# Nanobody design against a Desulfosporinus Se/S carrier-like protein

A phenylalanine on a target helix stood out at this site, among leucines and charged side chains. The target was a putative Se/S carrier protein-like domain-containing protein from Desulfosporinus, possibly just one domain of it.

Target sequence: MEASKEYFAVFFTPSGAIRFHRFLRSNNIPAEVKPLPRILSISCGIGIEFFTNLDVNLLISKDIKELYLHQGYQYTLKYTKDQ

Starting nanobody: QVQLVESGGGLVQPGGSLRLSCAASGRIDGYIIMNWVRQPPGKGLEWVSGIALFGDLKTYADSVEGRFTIIRDNDKKMVYLQMTSLKTEDTAVYYCAKGNQWFDAEDFDYEGQGTQVTVSS

The predicted pose of the binder on its target:
Amino acid sequence: MEASKEYFAVFFTPSGAIRFHRFLRSNNIPAEVKPLPRILSISCGIGIEFFTNLDVNLLISKDIKELYLHQGYQYTLKYTKDQ
Amino acid sequence: QVQLVESGGGLVQPGGSLRLSCAASGRIDGYIIMNWVRQPPGKGLEWVSGIALFGDLKTYADSVEGRFTIIRDNDKKMVYLQMTSLKTEDTAVYYCAKGNQWFDAEDFDYEGQGTQVTVSS
């Protein structure tokens, strides 16, 4: 119950990732800029790894393309901007 | 349909303070983010600040950080913007807006007449 869940956010643009990184850090949420894992994308790019027990619906920004819960070797899609 | 009514604007000198109020006609605890946006004279809407459902997440535009404080009271159906160290650049009509995503200024088009803030010597 005390360990934070690990999430990975994928963005439409690098500037969107940077804005989200600043937002998380200004709210004391541990976050790091990371390369996209190959399993999530063939293309090179960056995303944001972060750790929280907050309801992630409170964190969604217009810049997020996809949001994954990361557990071990698995990424579970929790949010995608489509319709 | 929840309506939002802004008040508390006025004419102040640079360095002055104002507290804006946003009164909702109904419950606001269904809106994930409550926001203040502003429209300076002859310009488009500019996002000012946002606060999450329980007040645990908030953020500010760079231009107002350190000077403005957003407050949300779901029980009283109120959102406030405490403004200090006001500058002439803060002159605008201020609107309260509801939303579900951070930084989505294009969806901030609901609501009332706004409240005019004028900062002038």

That phenylalanine, target F23, initially met nanobody T59, W102 and F103. Residues belong to the nanobody unless marked as the target's, and numbering is sequential rather than by an antibody scheme. All structures and outcomes here were computed, and none was checked by experiment.

## 1. D56W+L57F

D56W+L57F was predicted to be deleterious relative to the starting nanobody, the initial baseline. L57 had nestled against target N27, L54, L58 and L59, with D56 at the patch's edge. No reliable binding pose remained, perhaps because the rings crowded a space suited to leucine.

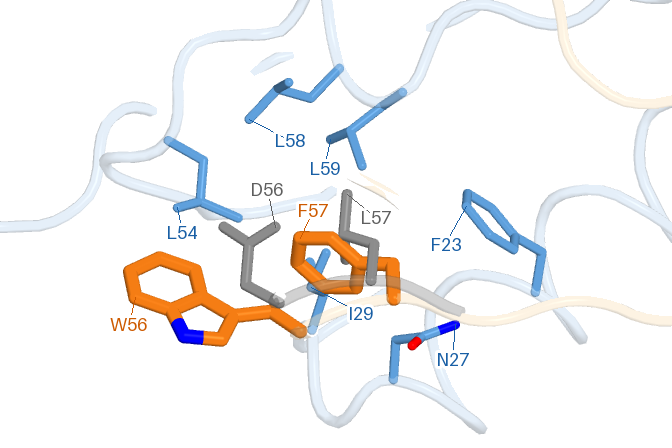
D56W+L57F near target N27, L54, L58 and L59, with old side chains gray, new ones orange and target residues blue. Dashes in these pictures mark polar contacts in a single prediction; the text goes by what most predictions agree on, which may be fewer bonds.

## 2. I32Y+L57Y+T59L+F103L

I32Y+L57Y+T59L+F103L was also predicted to be deleterious. I32 had rested on target L58, L57 on the leucine patch, T59 on target F23, and F103 on target R19, F23 and S61. The nanobody could not be placed with confidence, and any of these packing changes might have been responsible.

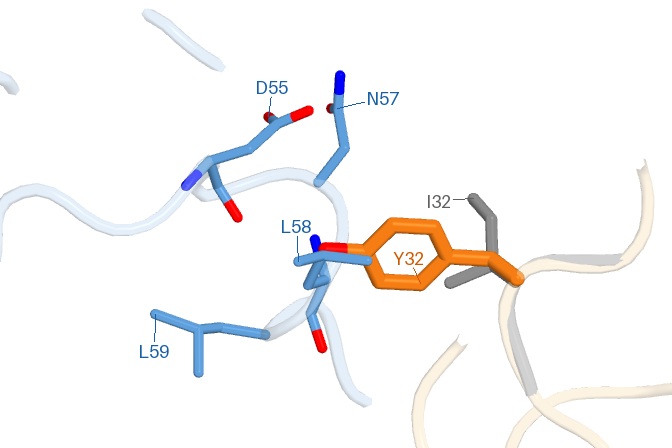
I32Y overlaid on the baseline pose, near target D55, N57 and L58.

## 3. N100Y+F103D

The prediction for N100Y+F103D was deleterious. N100 had only grazed target I60, whereas F103 had packed against the target. Trading its ring for a short carboxylate that favors water may explain why no dependable pose emerged.

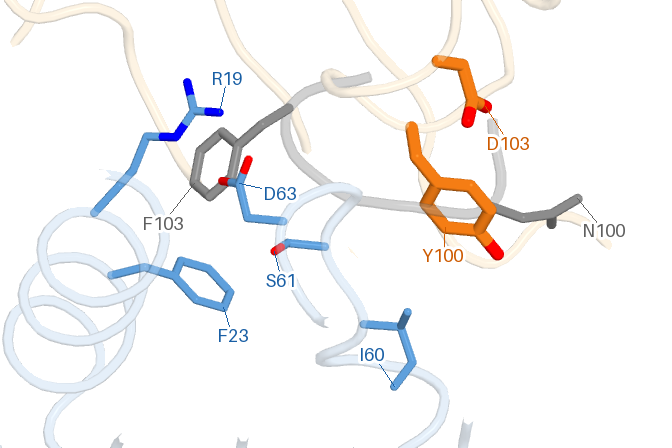
N100Y+F103D overlaid on the baseline pose, near target R19, F23, I60 and S61.

## 4. G30K+I32H+A105V

G30K+I32H+A105V was predicted to be strongly beneficial and became the baseline. G30 had made no lasting contact, but K30 formed a salt bridge with target D55. H32 gave up the packing on target L58, and position 105 stayed out of contact. The new charge pair seemed the likeliest cause, though it was not isolated.

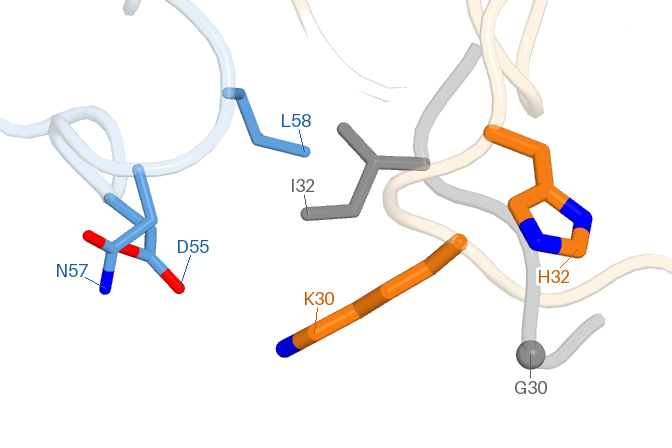
G30K+I32H beside target D55, N57 and L58.

## 5. D56N+F103Y+D107G

D56N+F103Y+D107G was predicted to be deleterious and was dropped. Y103 kept target R19 and S61 and added target K62, while L57 gained packing on target F23. Position 56 remained marginal and position 107 out of contact. The contacts did not explain the decline.

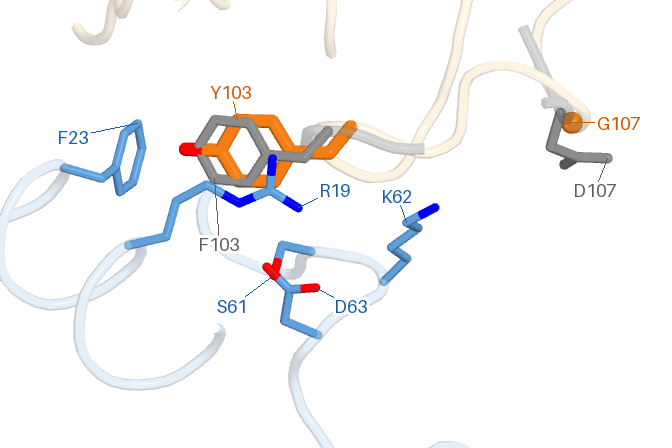
F103Y+D107G, with target R19, S61 and K62.

## 6. Y31L+D56A+L57R+F103R

For Y31L+D56A+L57R+F103R, the predicted effect was strongly deleterious. In the baseline, Y31 hydrogen-bonded to target D55 and lay against target D55, N57 and L58. Leucine lacked that hydroxyl, and the arginines brought charge to positions facing the target's leucines and its positive R19. Any of these could have caused the loss of a reliable pose.

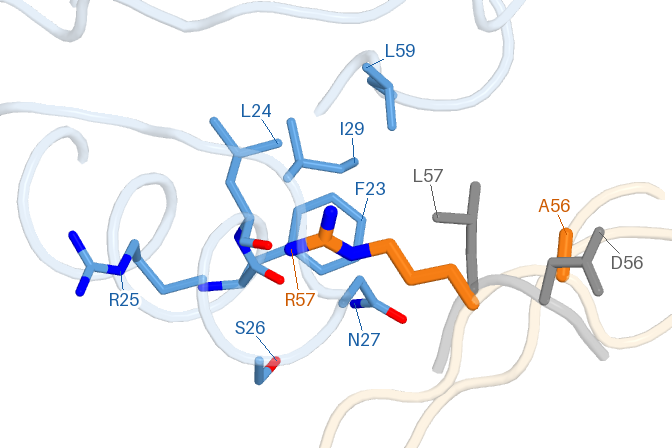
D56A+L57R overlaid on the baseline pose, near target F23, N27 and L59.

## 7. M34L+L53W+F103Y+D107S

M34L+L53W+F103Y+D107S was predicted to be beneficial, and all four swaps entered the baseline. Y103 again added target K62, while positions 34, 53 and 107 had no persistent target contact before or after. Since design 5 also carried F103Y, the gain may have come from indirect effects within the nanobody.

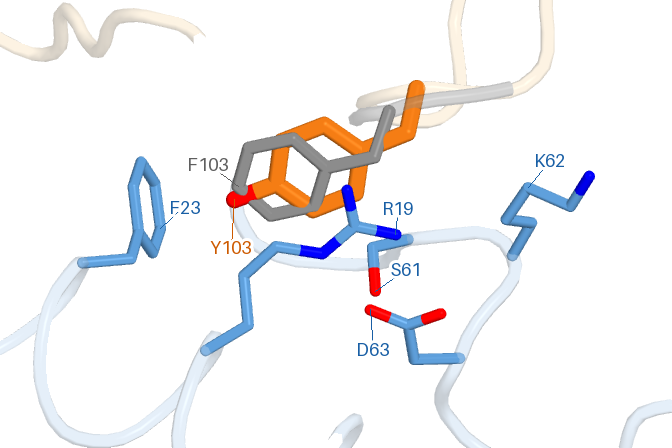
F103Y beside target R19, S61 and K62.

## 8. H32N+Y103F

H32N+Y103F was predicted to be beneficial and became the baseline. H32 had come to rest on target L58 in design 7, and N32 let that contact go. The restored F103 kept target R19 and S61 but released target K62. These losses offered no clear reason for the gain.

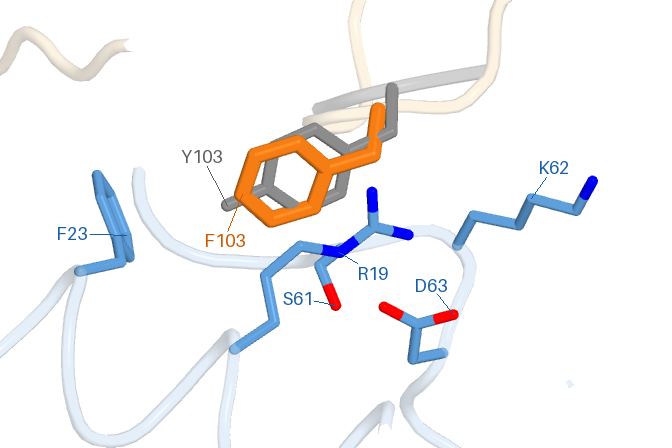
Y103F beside target R19, S61 and K62.

## 9. I28L+A52S+D56N+F103Y

A deleterious effect was predicted for I28L+A52S+D56N+F103Y. Positions 28 and 52 stayed off the target, N56 only brushed it, and Y103 reached target K62 again. However, K30 lost its salt bridge to target D55, which may have outweighed the added packing.

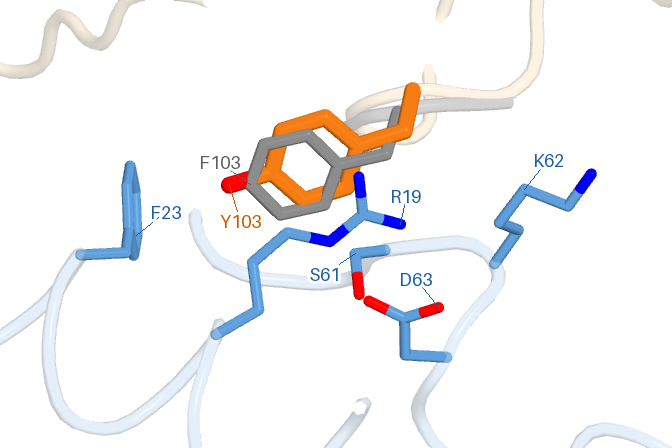
F103Y with target R19, F23, S61 and K62.

## 10. F54S+Q101R+F103R

F54S+Q101R+F103R was predicted to be strongly deleterious. Q101 had hydrogen-bonded to target Y79 and K81; R101 lost those bonds and put positive charge near that lysine. R103 left target R19 and S61, S54 merely skimmed target L58, and the K30 salt bridge disappeared. Arginines probably suited this already basic region poorly.

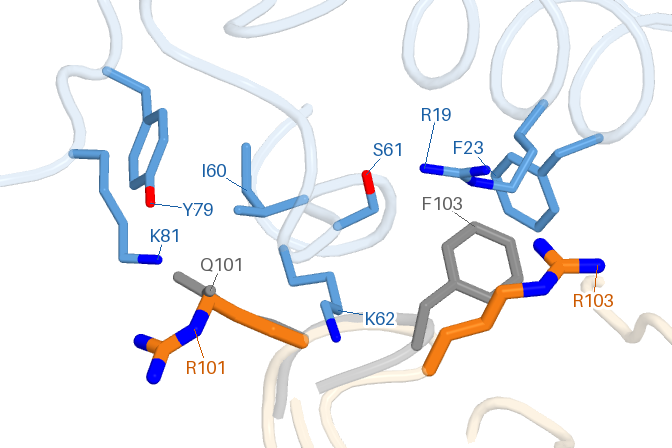
Q101R+F103R among target R19, K62, Y79 and K81.

## 11. Y31H+L57N

Y31H+L57N was likewise predicted to be strongly deleterious. Both original residues had packed against target L58, and no trustworthy pose survived their replacement. Histidine may have been too short to bond with target D55, and asparagine too polar for the leucine patch.

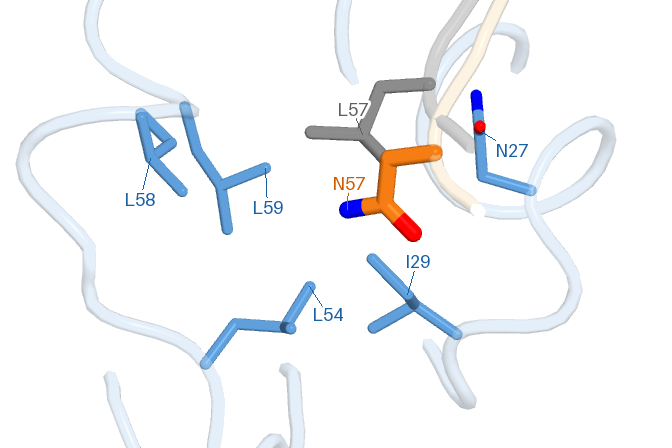
L57N near target N27, L54, L58 and L59.

## 12. Y31V+F103L+D104Y

The prediction for Y31V+F103L+D104Y was strongly deleterious. The swaps removed the tyrosine bonded to target D55, the ring on target R19 and S61, and the acidic side chain against target K62. Placement became uncertain even with L57 intact, suggesting that this leucine was not sufficient.

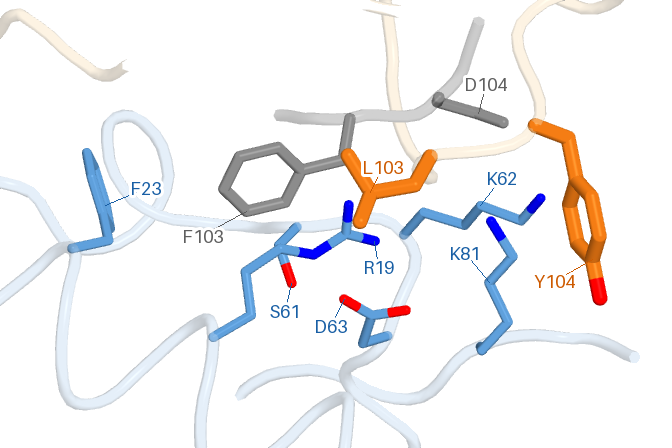
F103L+D104Y overlaid on the baseline pose, near target R19, S61 and K62.

## 13. Y31V+L57W+N100V

Y31V+L57W+N100V was predicted to be strongly deleterious. N100 had scarcely met target I60, so the lack of a convincing pose more likely reflected losing the Y31 contacts or forcing bulky tryptophan against target L58 and L59.

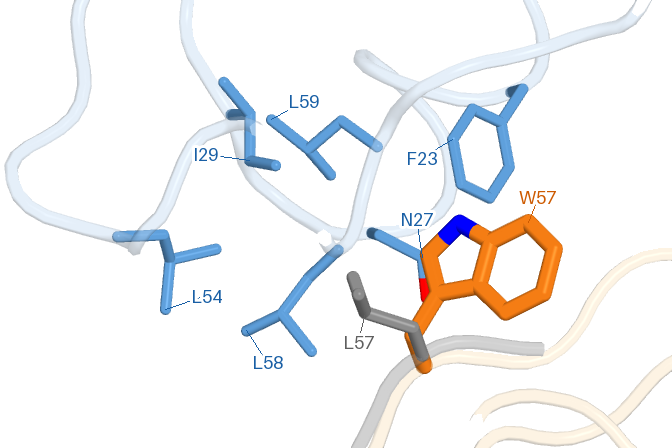
L57W overlaid on the baseline pose, near target N27, L58 and L59.

## 14. K30I+L57F+N100H+F103D

K30I+L57F+N100H+F103D was also predicted to be strongly deleterious. Isoleucine could not form a salt bridge with target D55, and L57F and F103D had each appeared in earlier designs without a reliable pose. This one had none either, leaving their contributions unresolved.

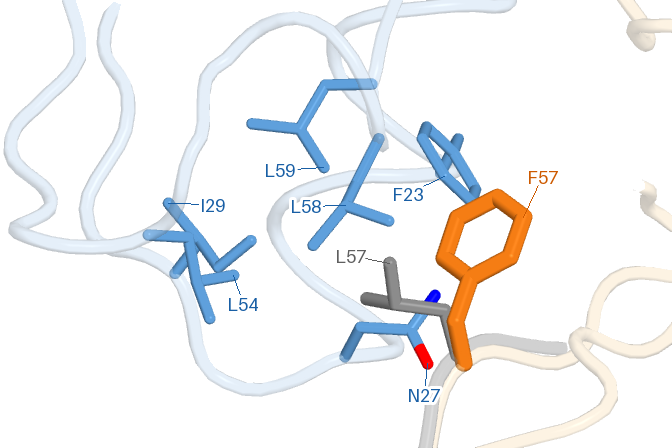
L57F overlaid on the baseline pose, near target F23, L58 and L59.

## 15. N100D+Q101G

For N100D+Q101G, the predicted effect was strongly deleterious. Position 100 still only grazed target I60, but G101 had no side chain to bond with target Y79 and K81. W102 lost its packing on target L59 and S61, and K30 its salt bridge. Glycine may have loosened the loop and shifted the wider interface.

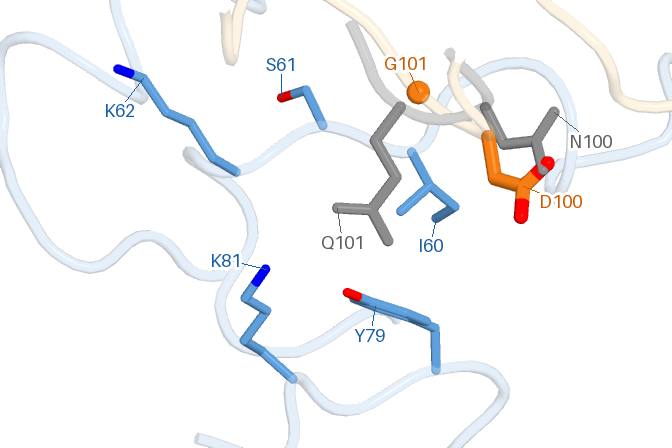
N100D+Q101G near target I60, Y79 and K81.

## 16. I28L+N32T+F103G

I28L+N32T+F103G was predicted to be deleterious. Positions 28 and 32 stayed out of contact, while G103 lost the packing on target R19 and S61. D104 gained a salt bridge to target K81, but E65 lost its own to target R22. The missing ring was a plausible cause.

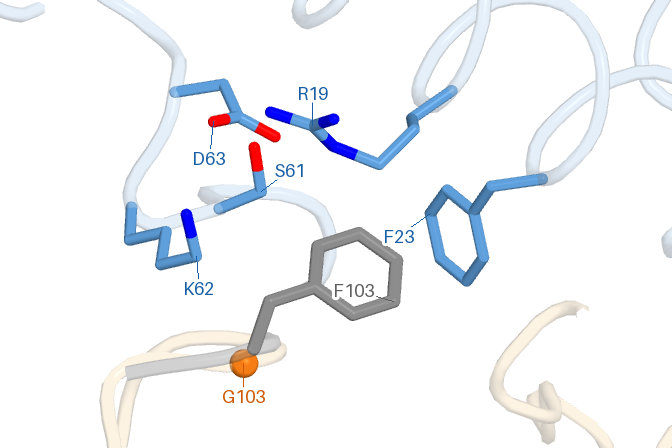
F103G beside target R19, S61 and K62.

## What the target wants from a binder

Design 8 was the best overall, with a large predicted gain over the start and a confidently modelled interface. It carried G30K+I32N+M34L+L53W+A105V+D107S.

Final nanobody: QVQLVESGGGLVQPGGSLRLSCAASGRIDKYNILNWVRQPPGKGLEWVSGIAWFGDLKTYADSVEGRFTIIRDNDKKMVYLQMTSLKTEDTAVYYCAKGNQWFDVESFDYEGQGTQVTVSS

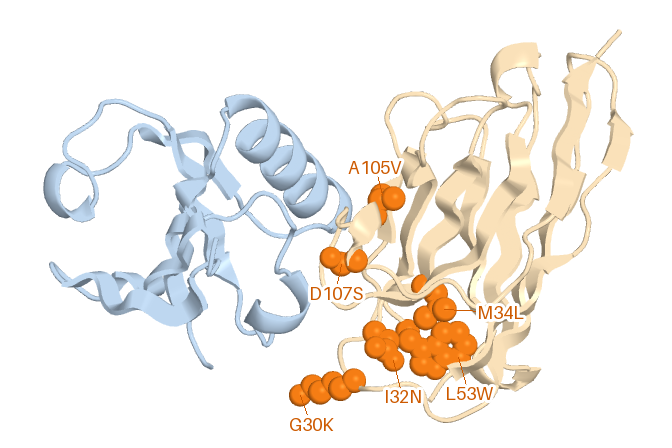
The final complex, with the target pale blue, the nanobody pale orange and side chains that differ from the start as orange spheres.

The predictions favored lysine at 30 and tyrosine at 31 facing target D55, leucine at 57 against target L58 and L59, and neutral, hydrogen-bonding glutamine at 101 beside target Y79 and K81. At 103 they favored an aromatic ring, with phenylalanine in the best design and tyrosine giving mixed results. Swaps always came in groups, so each preference remained an inference.

Other parts of the interface were never varied. W102 packed against target F23, L59 and S61 and hydrogen-bonded to the backbone of target L58, I60 and K62. T59 lay on target F23, K58 and Y60 made backbone hydrogen bonds to target N27 and R22 respectively, and D62 and E65 formed salt bridges with target R22.

The predictions argued against aromatic, polar or charged replacements at 57, smaller residues at 31, arginine or glycine at 101, and nonaromatic residues at 103. They favored keeping hydrophobic fit and charge pairing intact over simply adding contacts.